Substitutions in a nanobody against a HigA family antidote protein

The target is a bacterial addiction module antidote protein of the HigA family.

Target sequence: MKKLKPVSPGELLLEEFLKPMAISRYRLAKEIEVPAQRIGDIVAGKRGVSADTDLRLCRFFGLSNGYWLRAQAAHDSELAERALGAQLQRIRPWSARPAPLAPRPKNTSLLRLNRHD

Starting nanobody, numbered sequentially along the chain: EVQLVESGGGVVQPGGSLRLSCAASGFLFGLYRMEWVRQAPGKGPEWVSSILYDGSRTLYADSVKGRFTISRDNSKNTLYLQMNSLRPEDTALYYCARGPARPDGPGKVDYAYSSQGTLVTVSS

Co-folded model of the target and the binder:
């Protein structure tokens, strides 16, 4: 089965807000004081959500600031991950490097010998 | 696809406690309201509790208020229901469901995105 396309902020706006609440794109644009074409472009996936638009949408829908930016970040990150594929594997994670050796205690005859964290 | 897998059910005596968990995958968990719903034997579904996408608002059915606590950990994509002071009337199949993203009130559960359910039995 092929992976589903990640949900864009425009798709989220249309399917989870505008349609269920019976709010037109034109009315939304009027209520949040932006050009109607901006809303249409966002819904169509032609335009990202700026911080300005996020704040206006969050105010109107009663959401915490950044809601739409977080949706956009998740969408863009997933698409980038799919596009990068094997290129990411060339980057060595910091935590994969050998840990530095812990100093050895001078008094080593006890049951409480060197312990690593 | 959207998956919701619950756990934590079992048999408990009246007055006891259980904690249910619901692990979510296949959607942006932190953007959606989540719900707990229960269905007692031979009865229809009953809404139990809701939690807003960021955890900032919780709602409870009157029958469970003060005894149950809904919570979420968006870093782990997990929803929880702590059930205290359990009564025989709480016996039911409990399942979690994804609610709408918008901040609406209780009782707007769309069962299209729900888990299979975990049985909670409260009996002596």

All structures and binding effects here are computed estimates, which only experiments could confirm.

What does A101D, in the nanobody's third binding loop (CDR3), do to the starting design?

Result: The variant is far inferior by the score, and the start remains the incumbent, the best design so far. Ala101 rests against Glu16 and Phe17 on a target helix, whereas the aspartate variant has no reliable predicted placement. A carboxylate here probably repels the glutamate and sits poorly beside the aromatic ring.

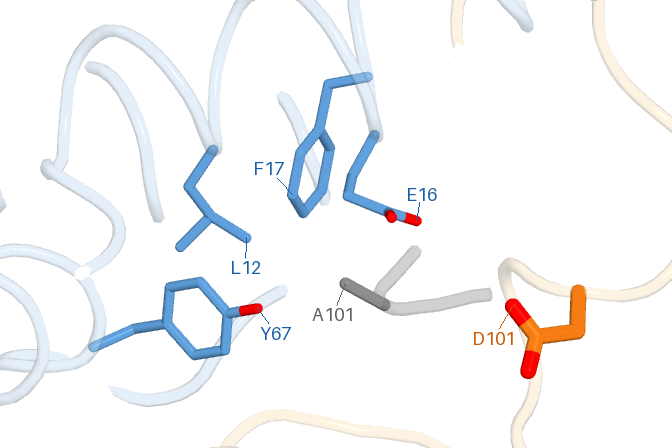
A101D overlaid on the earlier pose, with the old side chain gray, the new one orange, and target Leu12, Glu16, Phe17 and Tyr67 blue. Each close-up shows one of several predicted models, with close polar atoms joined by dashes; a bond that most other predictions lack is treated as absent in the text.

How does Y53F, in CDR2, fare?

Result: It is computed to be unfavorable and is dropped. Tyr53 lies against target Leu63 and Tyr67 and hydrogen bonds to both the backbone and side chain of target Ser64. Phenylalanine keeps the ring but lacks the hydroxyl, and the pose becomes uncertain, suggesting that those bonds help position the nanobody.

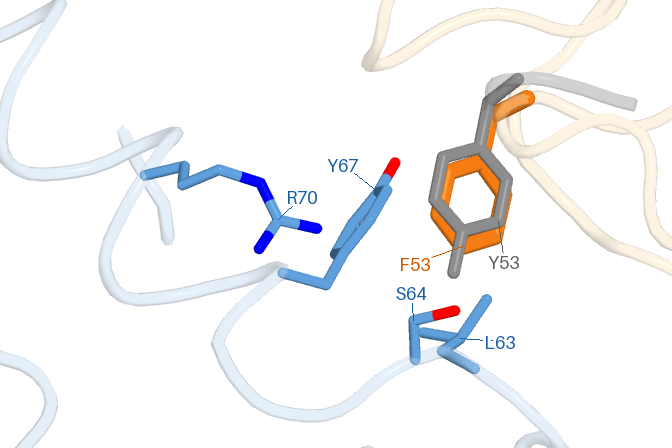
Y53F beside target Leu63, Ser64, Tyr67 and Arg70.

What about A112P, near the end of CDR3?

Result: This variant is superior by the score and becomes the incumbent. Neither residue touches the target consistently, so contacts do not explain the gain. Proline restricts the backbone and may steady the loop.

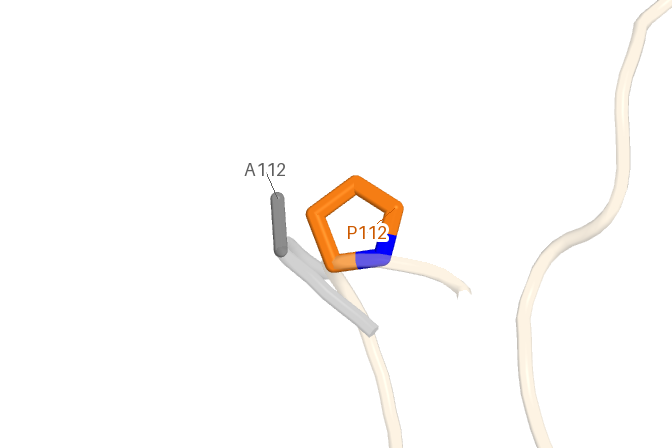
A112P, with no target residue near enough to draw.

What happens when L31D, D54N and A101D come together?

Result: The step is computed to be strongly unfavorable and is discarded. In the incumbent, CDR1's Leu31 packs against target Tyr67 and Ala71, and its backbone hydrogen bonds to that tyrosine. Nanobody Asp54 bonds to target Ser64, and the Ala101 backbone now bonds to target Glu16. The variant cannot be placed with confidence. Since A101D is already costly alone, the other two substitutions cannot be judged.

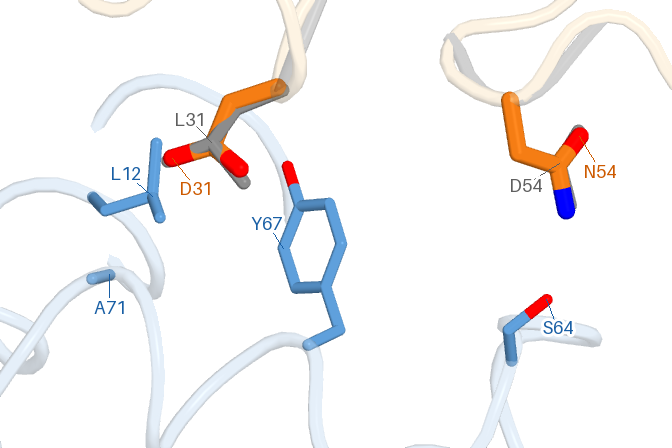
L31D and D54N overlaid on the earlier pose, near target Leu12, Ser64, Tyr67 and Ala71.

How does L28T in CDR1, combined with D104N and G107P in CDR3, compare?

Result: By the score it is far superior, and all three are carried forward. Leu28 packs against target Ala74, which the smaller threonine only grazes here. Nanobody positions 104 and 107 have no persistent target contact before or after. Less exposed hydrophobic surface, one fewer negative charge or a stiffer loop might help, but the contacts offer no explanation, and no single substitution can be credited.

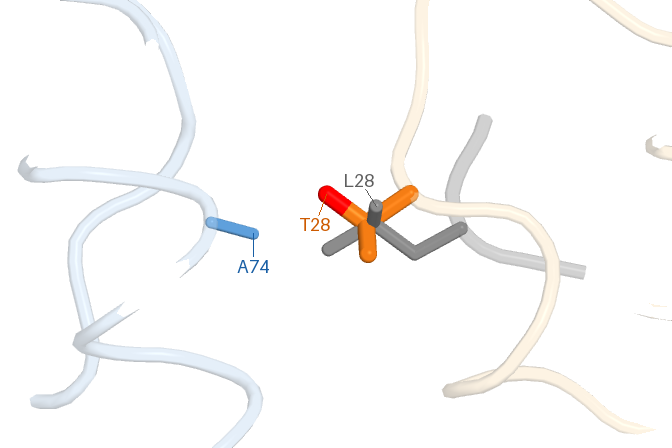
L28T beside target Ala74.

What does exchanging isomers with L31I do?

Result: It is inferior by the score, so leucine stays. Isoleucine keeps the backbone bond to target Tyr67 and the packing against Tyr67 and Ala71, and it also reaches target Leu12. Nothing in those contacts accounts for the decline, though branching next to the backbone may suit this loop less well.

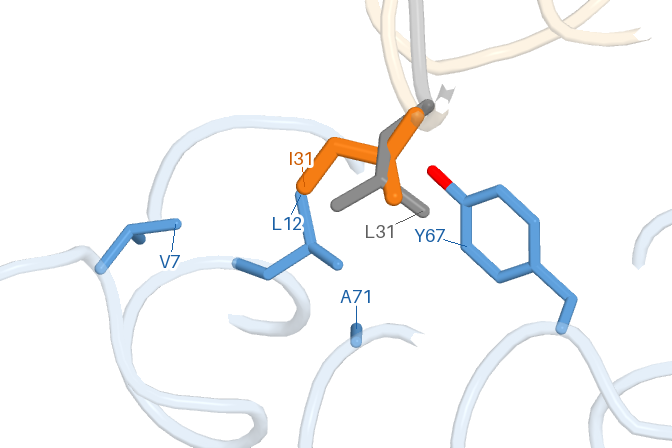
L31I among target Val7, Leu12, Tyr67 and Ala71.

How does CDR2 respond to D54Y?

Result: The substitution is computed to be highly unfavorable and is not kept. Asp54 hydrogen bonds to Ser64 in a target loop, while the tyrosine variant has no dependable pose. A large ring probably cannot reproduce the geometry of that short polar contact.

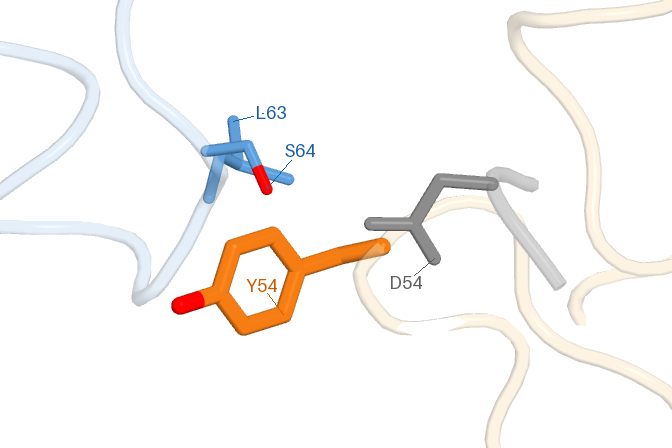
D54Y overlaid on the earlier pose, beside target Leu63 and Ser64.

What is the effect of A101P?

Result: It is computed to be unfavorable, and alanine remains. Proline still packs against target Glu16 and Phe17, but the backbone hydrogen bond to Glu16 disappears, as expected for a residue with no amide hydrogen. Nanobody Tyr32 also loses its contact with that glutamate. Together these losses plausibly explain the decline.

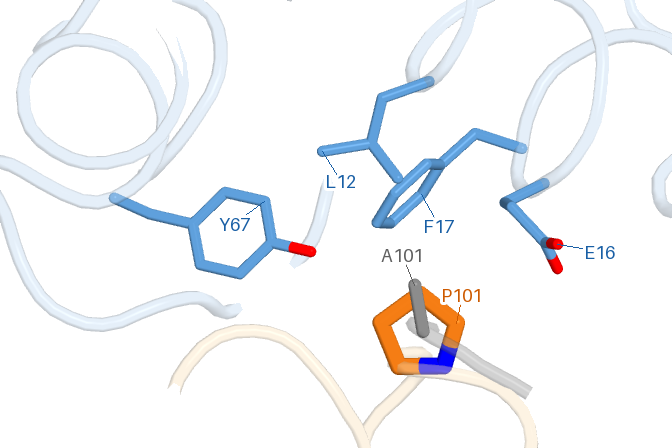
A101P with target Leu12, Glu16, Phe17 and Tyr67.

Where does the combination of L31W, R98N and A101H land?

Result: It is far inferior by the score, leaving the incumbent in place. No trustworthy pose emerges. Tryptophan may crowd target Tyr67 and Ala71, and histidine may crowd target Glu16 and Phe17. Neutral asparagine also cannot form the salt bridge that nanobody Arg98 makes with target Glu16. Any of these could contribute.

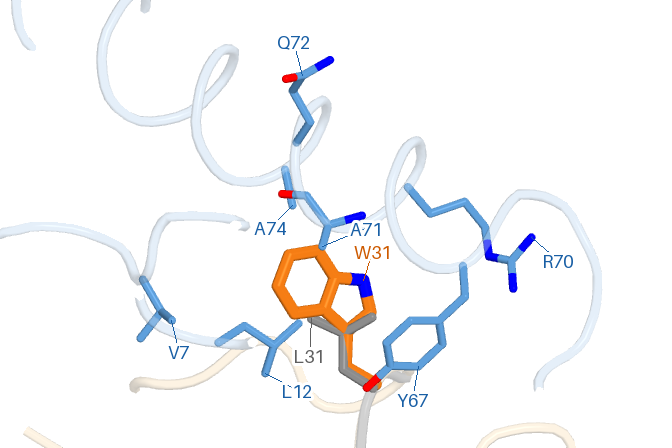
L31W overlaid on the earlier pose, amid target residues including Leu12, Tyr67, Arg70 and Ala71.

What follows from Y32K, P100Y and R102V?

Result: This step is computed to be very unfavorable and is set aside. In the incumbent, Tyr32 leans on target Glu16, Pro100 just brushes it, and Arg102 lies along target Phe17 and Met21. The variant's placement is uncertain. Valine may be too short to replace arginine's long chain on that hydrophobic patch, but the three effects cannot be separated.

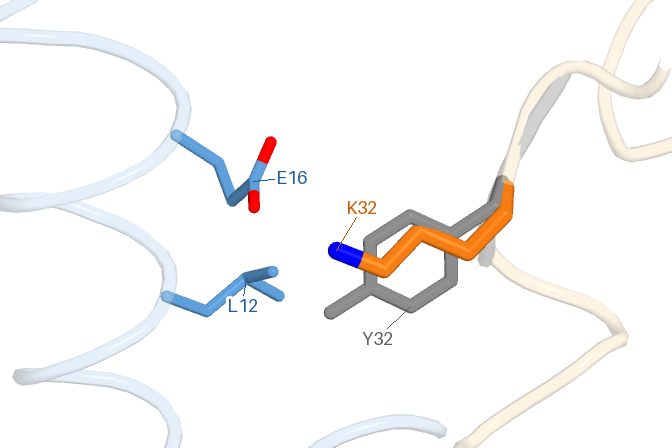
Y32K overlaid on the earlier pose, near target Leu12 and Glu16.

How does G105A, in the middle of CDR3, turn out?

Result: It is computed to be favorable and joins the incumbent. Neither glycine nor alanine makes a lasting target contact, so the cause is unclear. Alanine allows fewer backbone conformations, which could lower the cost of ordering the loop.

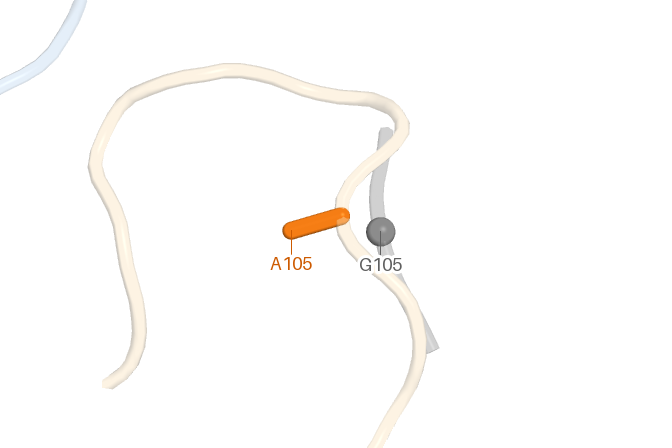
G105A, with no target residue within drawing distance.

What do T28F, L31Q and R98Y do together?

Result: By the score the variant is far inferior, and none is retained. Phe28 extends threonine's contact with target Ala74 to Pro6 and His75. Gln31 keeps leucine's contacts and adds a hydrogen bond to the backbone of target Tyr67. Nanobody Ala101 also gains contact with that tyrosine, and Arg102 bonds to the backbone of target Glu16.

Yet target Glu16 loses its packing with nanobody Tyr32 and Ala101 and its bond to the Ala101 backbone. Arg98 touches it only lightly in this incumbent, and Tyr98 has no stable target contact. The losses around the glutamate may outweigh all the additions.

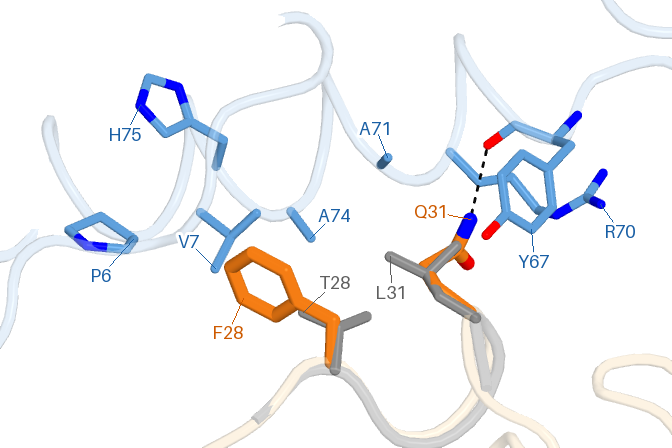
L31Q and T28F with target residues including Pro6, Tyr67, Ala71, Ala74 and His75.

What comes of removing a hydroxyl with Y32F?

Result: The two designs are about level by the score, so the incumbent keeps tyrosine. Either ring packs against target Glu16, suggesting that this hydroxyl matters less than the one on nanobody Tyr53.

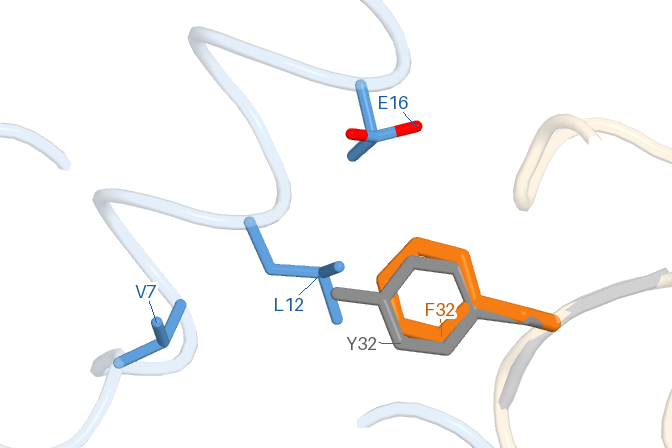
Y32F near target Val7, Leu12 and Glu16.

How do D54H, A101F and P103L perform as a set?

Result: They are computed to be strongly unfavorable and are dropped. The incumbent uses Asp54 to bond to target Ser64, Ala101 to meet target Glu16 and Phe17, and Pro103 to pack against target Leu63. With all three enlarged, no convincing pose is found. Crowding is a plausible cause, though it cannot be assigned to one position.

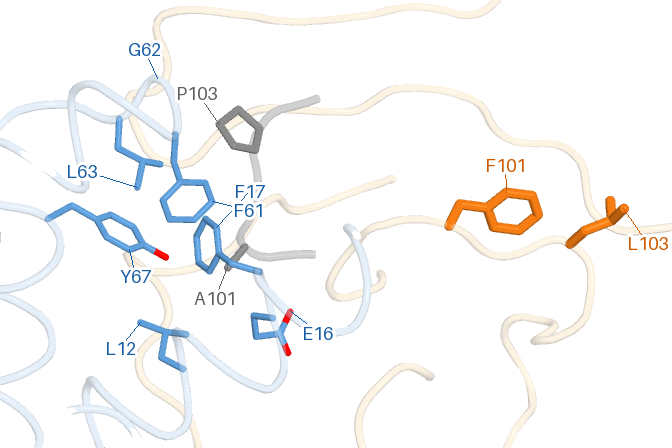
A101F and P103L overlaid on the earlier pose, with target residues including Glu16, Phe17, Phe61 and Leu63.

What does replacing an aromatic ring through Y53L do?

Result: The variant is far inferior by the score, and tyrosine stays. Leucine still touches target Tyr67 but loses the packing with target Leu63 and the hydrogen bonds to Ser64. The penalty is larger than phenylalanine's in an earlier background, suggesting that both ring and hydroxyl contribute.

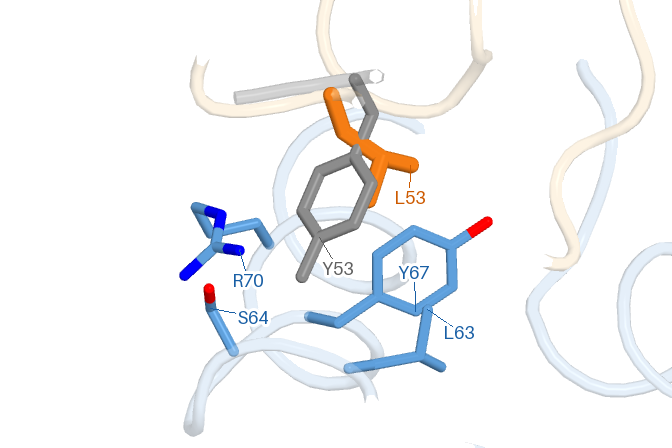
Y53L beside target Leu63, Ser64, Tyr67 and Arg70.

The best design of the series carries L28T, D104N, G105A, G107P and A112P. It is far superior to the start by the score, and its interface is predicted with confidence.

Final sequence: EVQLVESGGGVVQPGGSLRLSCAASGFTFGLYRMEWVRQAPGKGPEWVSSILYDGSRTLYADSVKGRFTISRDNSKNTLYLQMNSLRPEDTALYYCARGPARPNAPPKVDYPYSSQGTLVTVSS

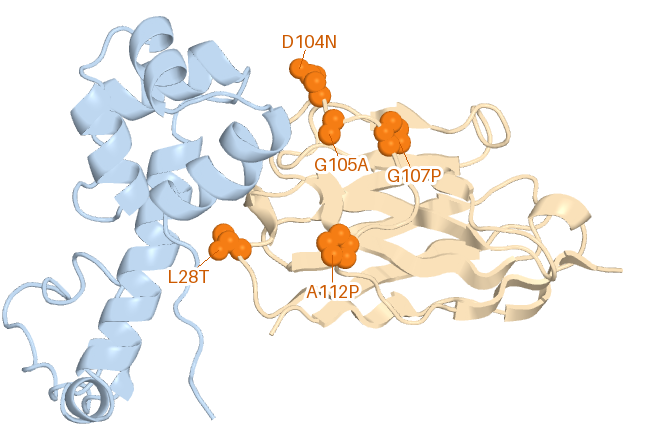
The final complex, with the target pale blue, the nanobody pale orange and side chains that differ from the start as orange spheres.

The predictions favor a binder that holds three neighboring areas. At target Leu63 and Ser64, they favor the ring and hydroxyl of nanobody Tyr53 and a short polar partner in Asp54, with Pro103 packing alongside. On the target helix bearing Tyr67, Ala71 and Ala74, nanobody Leu31 is preferred even to isoleucine, and a small Thr28 suffices. Around target Glu16, Phe17, Pro20 and Met21, the favored design offers a small Ala101 with a free backbone amide, an aromatic ring at position 32 and the long chain of Arg102.

The predictions argue against aspartate or proline at nanobody position 101, a bulky ring at 54, and giving up the tyrosine at 53. Combinations that enlarge position 101 also fare badly. Every favorable step preserves the central contact residues and includes a substitution expected to stiffen CDR3 where it has no steady contact with the target.